Target, flagellar protein FliT from Cyanophyceae: MAKLTDETLTLIFQLLRQLAEGIEDASATEWLLFERYGETERTITELDELQSARERQRISYSRLNSILLTVLEAQPVASNAMLDLLAQAIEQASANLAGSNASIREIKEVWNLSS

Starting binder, a nanobody numbered sequentially along its chain: QVQLQESGGGLVQAGGSLKLSCTASGLNLGTYILGWFRQIARKKREFVASIIWAVGYTNYLDSVKGRFIISRDDAKNTLYLQMNSLKPEDTAVYYCAAAEVSGGPYFERNYDYWGQGTQVTVSS

Computed backbone of the complex, before any changes:
């Protein structure tokens, strides 16, 4: 049986949930910044960064989910190569989530936004 | 109560080796990243290495890559740092730290738990 540990499975779903929340947060922050200040010379860099933060998290979510499903389908067990790809996807998701959340938080603070 | 406790620091000659240990208690490590940071005198702490506990994925500061090896023993809840080919510039207080996976491997501010630090001194 190609069994992931309960620990690893819990970690992956925690990351997927947090990525989903981060995508929503980036989208809501982008809308609020645009609604209040529009697209101007002062806001264009922030609007671009929010779009980038959303996209990085979306890509991480899709990749992590796709690799997870492939690992779960592998029989009798997932190969070491596939498990290495999963570990890499977990690290990339972790790094992208942290970086995106930091960018969103900074923009909210600079522009005094609340959602 | 969460505790991280380092050991294994000391004085070593340049080119030598040390192995640091960090024992974690009161924390379920499965959704954590454990890492080593160091503080060189009068400077900000800098990232040295990290490991995603559940899957064993590691990251290293470029200047220690190939010389330092981070590892863990899940049965003992213990993190290790094998430091080889030590240089005087590696002299620092080394800290064990833990972050939730959402905090990523590199951001010091996202590490919620810290050990007391252990001094490593590399003489020429």
């Amino acid at each position: 049986m190609a069994k992931l540990t309960d620990e690893t499975l819990t970690l992956i779903f925690q990351l997927l949930r947090q990525l989903a929340e981060g995508i929503e947060d980036a989208s809501a922050t982008e809308w609020l910044l645009f609604e209040r200040y529009g697209e101007t010379e002062r806001t264009i860099t922030e609007l671009d960064e929010l779009q980038s933060a959303r996209e990085r998290q979306r890509i991480s979510y899709s990749r992590l989910n796709s690799i997870l499903l492939t690992v779960l389908e592998a029989q009798p067990v997932a190969s070491n190569a596939m498990l290495d790809l999963l570990a890499q996807a977990i690290e990339q998701a972790s790094a992208n989530l942290a970086g995106s959340n930091a960018s969103i938080r900074e923009i909210k603070e600079v522009w005094n936004l609340s959602s | 109560q969460v505790q991280l406790q380092e050991s294994g620091g000391g004085l070593v000659q340049a080119g030598g080796s040390l192995k640091l240990s960090c024992t974690a208690s009161g924390l379920n490590l499965g959704t954590y990243i454990l890492g080593w940071f160091r503080q060189i005198a009068r400077k900000k702490r800098e990232f040295v290495a990290s490991i995603i506990w559940a899957v064993g994925y590691t990251n290293y500061l470029d200047s220690v890559k190939g010389r330092f090896i981070i590892s863990r023993d899940d049965a003992k809840n213990t993190l290790y740092l094998q430091m080889n080919s030590l240089k005087p510039e590696d002299t620092a207080v080394y800290y064990c730290a833990a972050a939730e996976v959402s905090g990523g491997p590199y951001f010091e501010r996202n590490y919620d738990y810290w050990g007391q630090g252990t001094q490593v001194t590399v003489s020429s």

Every structure and outcome here comes from computational prediction, with nothing measured in an assay.

## Candidate 1

Q: Does predicted binding rise after Y57->N/G103->F in the binder?

A: No, it falls sharply. In the starting design, Y57 in CDR2 lies against target A87, Q88 and E91, while G103 in CDR3 only grazes target A98. The variant cannot be placed reliably on the target. Losing the broad aromatic surface could be responsible, as could adding a ring where glycine leaves room, but the effects cannot be separated.

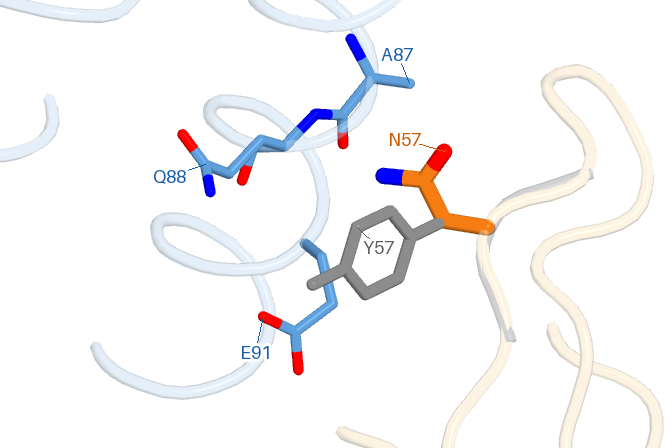
Y57->N laid onto the earlier pose near target A87, Q88 and E91, with the old side chain gray, the new one orange and target residues blue. In every panel, a dashed line is a polar contact in that particular model; some don't hold up in repeat predictions, and the text doesn't count them.

## Candidate 2

Q: For the V55->L/G104->L variant, which way does predicted binding move?

A: Downward, by a wide margin. V55 in CDR2 normally makes hydrophobic contact with target A87 and I90, and G104 in CDR3 skims target S94 and A98. With both leucines, no dependable binding arrangement emerges. Each adds bulk near the target's helical surface, so either might cause crowding.

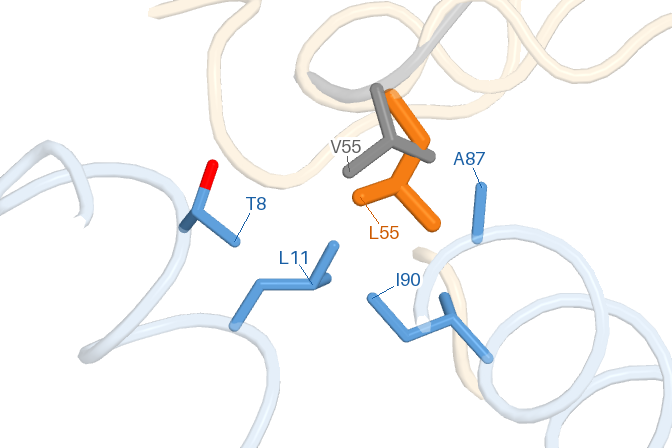
V55->L overlaid on the earlier pose, with target T8, L11, A87 and I90.

## Candidate 3

Q: How would binding shift if the binder took on F107->Y/R109->K in CDR3?

A: It would probably strengthen. Y107 rests on target A98 and G99 just as F107 does, preserving a flat ring against very small residues. R109 sits near the target's similarly positive R105, whereas K109 has no persistent target contact in this model. Reduced repulsion may help, though lysine is also positive and the added hydroxyl could contribute too. Both changes carry forward in the best design so far.

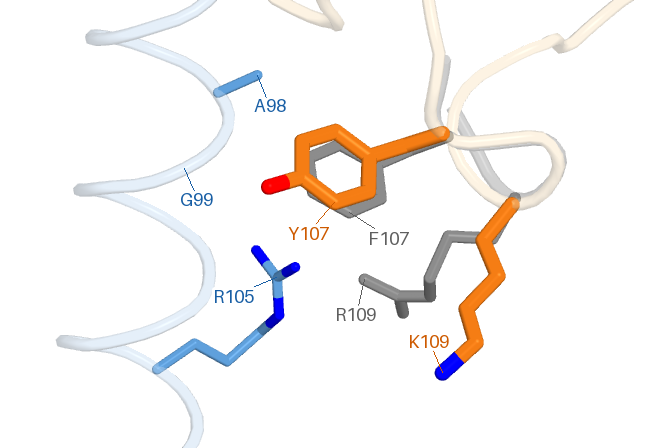
F107->Y/R109->K with target A98, G99 and R105.

## Candidate 4

Q: Is binding predicted to rise after V55->F?

A: No, it drops steeply. The binder's compact valine fits against target A87 and I90, but with phenylalanine its placement becomes uncertain. This change stands alone, so hydrophobic character is evidently not enough here. A limit on size would fit both this result and the earlier variant containing L55.

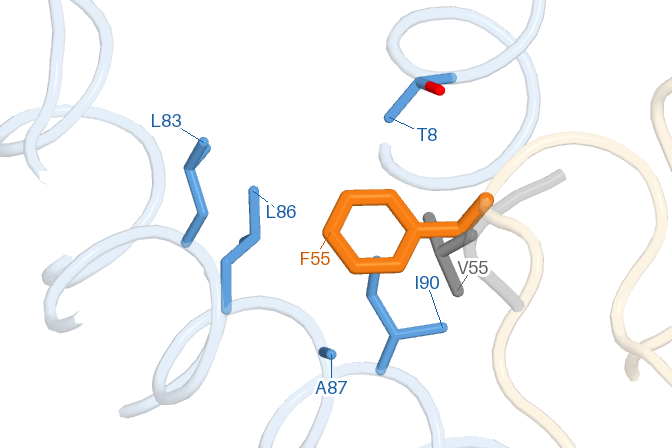
V55->F with target T8, L83, L86, A87 and I90.

## Candidate 5

Q: In which direction does Y57->I/N59->E in CDR2 move predicted binding?

A: Strongly downward. Binder Y57 covers target A87, Q88 and E91, and binder N59 forms a hydrogen bond to that same E91. The variant has no trustworthy docked position. Isoleucine lacks the ring, and glutamate would replace a hydrogen bond donor with a negative charge facing another negative charge. Either could account for the loss.

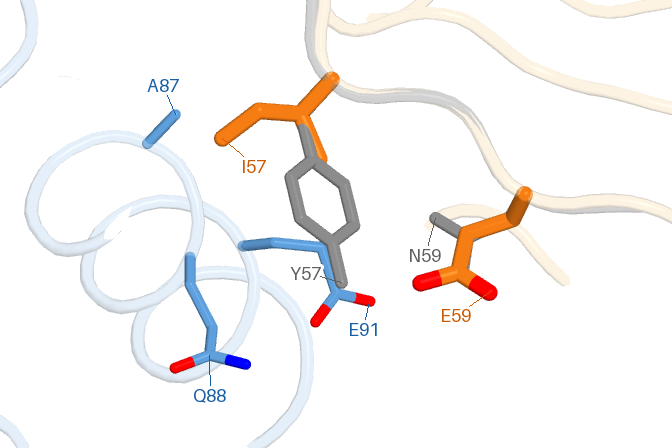
Y57->I/N59->E superimposed on the earlier pose, with target A87, Q88 and E91.

## Candidate 6

Q: What would happen to binding if the binder took on S102->N/N110->K?

A: It would likely weaken a great deal. Both positions are in CDR3, where S102 touches target L97 and N110 brushes target A98. After the changes, the model cannot settle on a bound arrangement. Asparagine's larger polar group may suit the leucine poorly, or the new lysine charge may be unwelcome, but neither is tested alone.

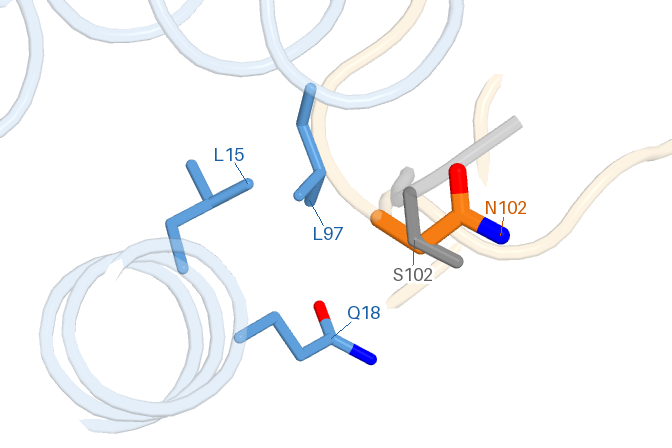
S102->N laid onto the earlier pose, with target L15, Q18 and L97.

## Candidate 7

Q: Does predicted binding rise after I52->K/S102->F?

A: No, it falls a long way. I52 in CDR2 nestles against target I90 and E91, and binder S102 meets target L97. The variant's position on the target is unresolved. Although lysine could in principle pair with E91, it would also bring charge beside the nonpolar I90, while phenylalanine needs much more space than serine. The blame could lie with either.

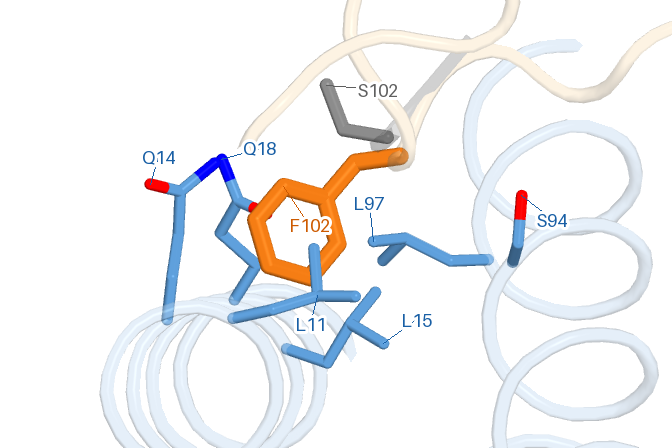
S102->F overlaid on the earlier pose, with target L11, Q14, L15, Q18, S94 and L97.

## Candidate 8

Q: For the V101->F variant, what is the direction of any change in predicted binding?

A: Downward, and markedly so. V101 in CDR3 sets its side chain against target L11 and L15 while its backbone forms a hydrogen bond to target S94. No reliable complex is obtained with phenylalanine. The ring may push the loop outward, which would disturb both the hydrophobic fit and the backbone bond.

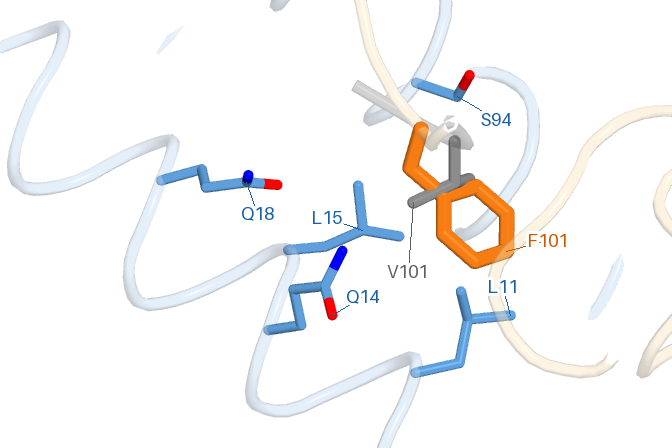
V101->F superimposed on the earlier pose, with target L11, Q14, L15, Q18 and S94.

## Candidate 9

Q: How would binding shift with I33->V in CDR1?

A: It would probably be much weaker. Binder I33 makes only glancing contact with target S94, and the shorter valine has no consistent target contact. So small a difference does not explain so large a loss. The isoleucine may help support the neighboring binding loops, but that is conjecture.

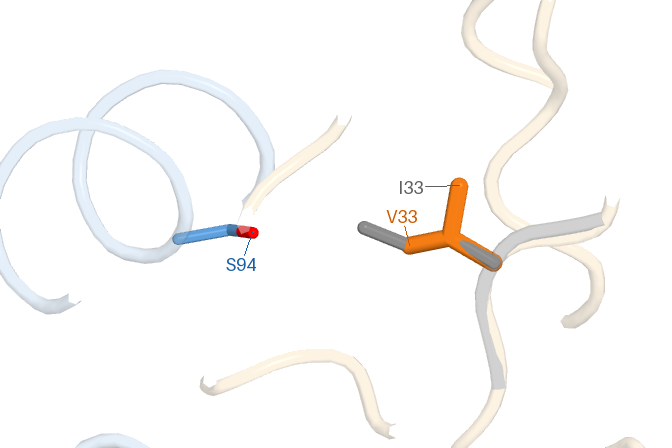
I33->V with target S94.

## Candidate 10

Q: Is binding expected to rise after T31->W?

A: No, it falls substantially. T31 in CDR1 sits against target L11 and Q14, where its methyl and hydroxyl groups suit a partly nonpolar, partly polar surface. Tryptophan leaves the binder without a convincing placement, plausibly because its double ring is too large for this spot.

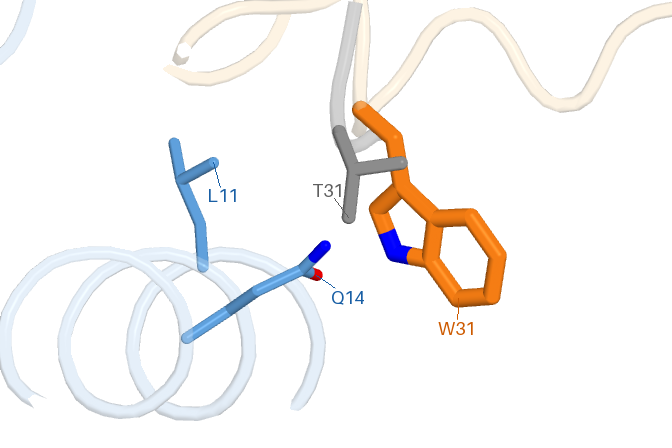
T31->W with target L11 and Q14.

## Candidate 11

Q: Which way does predicted binding go in the I52->L variant?

A: Far downward. The binder's isoleucine contacts target I90 and E91, whereas the leucine variant cannot be docked with any certainty. These side chains share their size and hydrophobic character but branch at different carbons. Together with the earlier variant containing K52, this suggests that the site depends on isoleucine's particular shape.

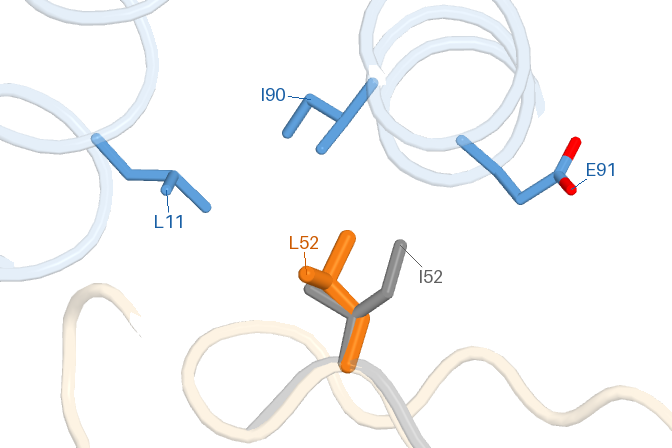
I52->L laid onto the earlier pose, with target L11, I90 and E91.

## Candidate 12

Q: How would binding respond if the binder took on G30->S/S102->L?

A: It would likely weaken considerably. G30 in CDR1 lightly touches target E7 and L11, and binder S102 lies against target L97. The variant yields no dependable bound structure. Leucine matches L97 chemically but may be too long, while replacing glycine may restrict the backbone of CDR1. This pairing cannot distinguish those explanations.

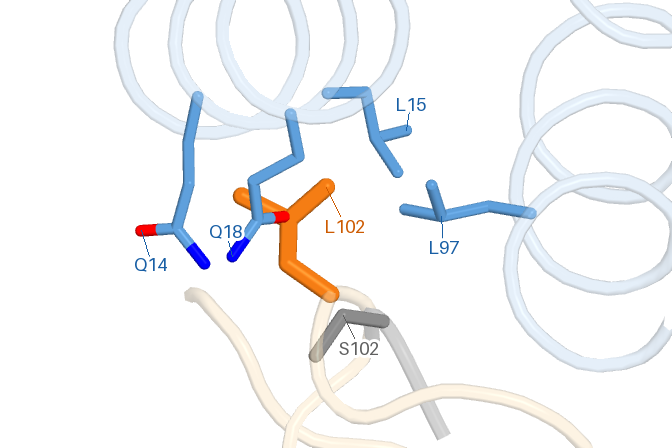
S102->L overlaid on the earlier pose, with target Q14, L15, Q18 and L97.

## Candidate 13

Q: Does predicted binding rise after S102->R?

A: No, it declines severely. A long, charged side chain replaces the binder's small serine beside target L97, and the binding arrangement becomes uncertain. Here the loss belongs to position 102 alone. Limited room would also fit the variants containing N102, F102 and L102, although each of those has a second change.

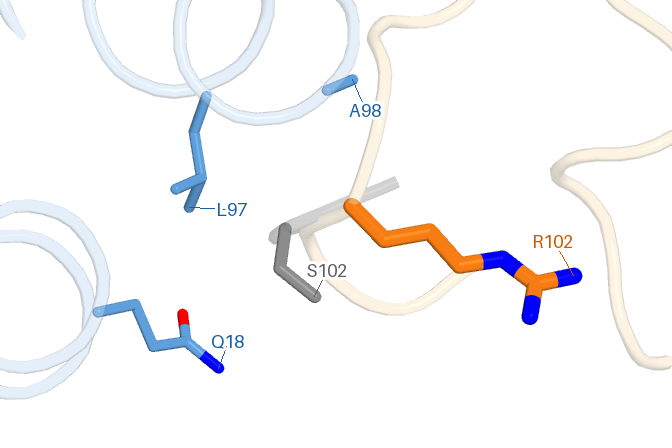
S102->R superimposed on the earlier pose, with target Q18, L97 and A98.

## Candidate 14

Q: For the Y106->W variant, in which direction, if any, does predicted binding move?

A: There is essentially no movement. Y106 in CDR3 only grazes target E91, and tryptophan does the same. The position seems to have room for a larger ring, but that ring finds no further contact. The best design so far retains Y106.

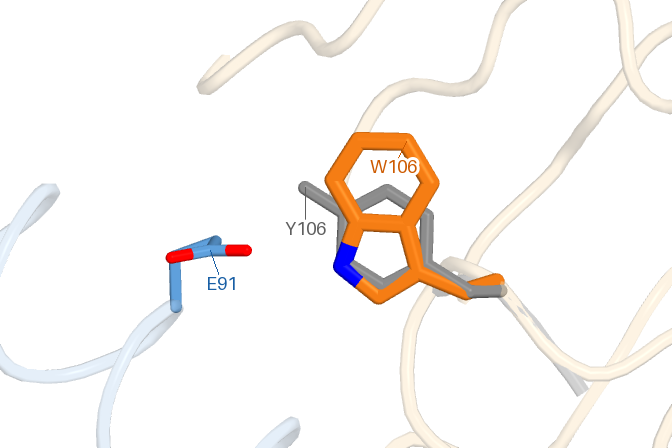
Y106->W with target E91.

## Candidate 15

Q: How would binding shift if the binder took on S102->T?

A: It would probably strengthen. Binder T102 keeps serine's contact with target L97 and also reaches target Q14 and Q18. Elsewhere, binder T31 gains contact with target T10, while binder A54 loses contact with target E7. Threonine retains the hydroxyl and adds just a methyl group, which seems to fill a space too tight for the larger replacements. T102 joins Y107 and K109 in the best design so far.

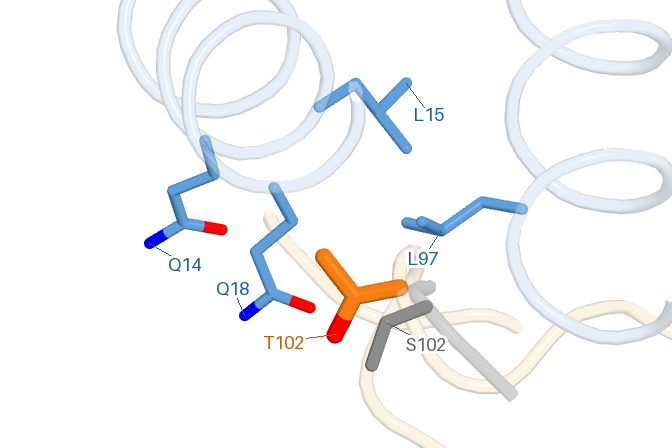
S102->T with target Q14, L15, Q18 and L97.

## Candidate 16

Q: Is binding predicted to rise after G104->S?

A: No, it falls heavily. Binder G104 passes close to target S94 and A98 with little contact, yet even serine leaves the complex poorly defined. The loop may need a backbone shape that glycine adopts most easily, or there may be no room for a side chain. Either reading also fits the earlier variant containing L104.

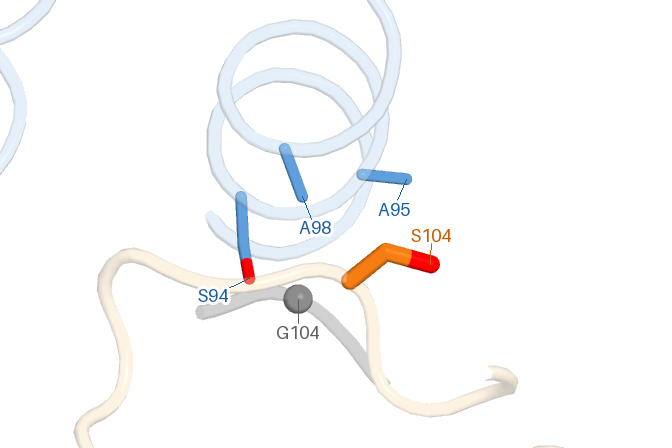
G104->S laid onto the earlier pose, with target S94, A95 and A98.

## Candidate 17

Q: For the A99->V variant, which way does predicted binding move?

A: Upward: it improves. Neither alanine nor valine at this CDR3 position makes steady contact with the target, but binder Y106 gains a hydrogen bond to target E91. The effect therefore appears indirect, perhaps because valine braces the loop in a shape that lets the tyrosine reach. The change is kept.

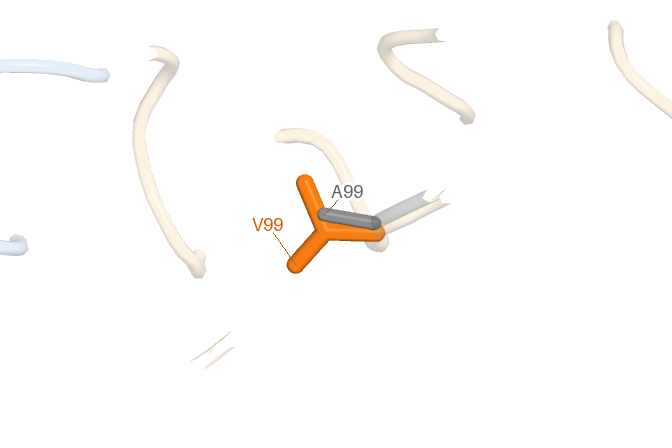
A99->V, with no target residue close enough to be drawn.

## What the predictions favor

The best design overall carries A99->V/S102->T/F107->Y/R109->K, all in CDR3. It is predicted to bind far better than the starting design, with a confidently modelled interface.

Final sequence: QVQLQESGGGLVQAGGSLKLSCTASGLNLGTYILGWFRQIARKKREFVASIIWAVGYTNYLDSVKGRFIISRDDAKNTLYLQMNSLKPEDTAVYYCAAVEVTGGPYYEKNYDYWGQGTQVTVSS

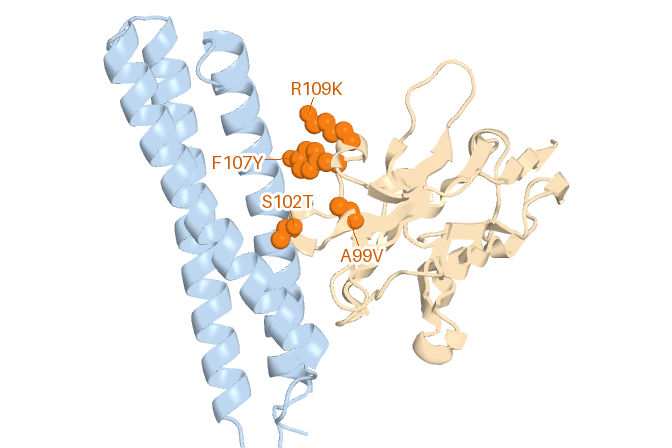
The final complex, with the target pale blue, the binder pale orange and side chains that differ from the start as orange spheres.

Against this helical surface, the predictions favor compact side chains that branch close to the backbone. Binder T31 meets target T10, L11 and Q14, while binder V101 fits target L11 and L15 and bonds through its backbone to target S94. Binder T102 spans target Q14, Q18 and L97. In CDR2, I52 and V55 cover the patch around target I90.

Rings are favored where they already lie along the surface: binder Y57 over target A87, Q88 and E91, and binder P105 and Y107 over target A95, A98 and G99. Target E91 takes hydrogen bonds from the neutral donors N59 and Y106 of the binder. The evidence for Y57, N59 and Y107 comes from contacts and paired changes, so their individual importance is less certain. Binder K109 is near target R105 in the final model, so that like-charge pairing is not clearly resolved.

The predictions also favor keeping binder I33, V99 and G104, which make little or no contact and may shape the loops. They argue against large side chains at binder positions 31, 55, 101 and 102, against even leucine at 52 or serine at 104, and, more tentatively, against a negative charge facing target E91.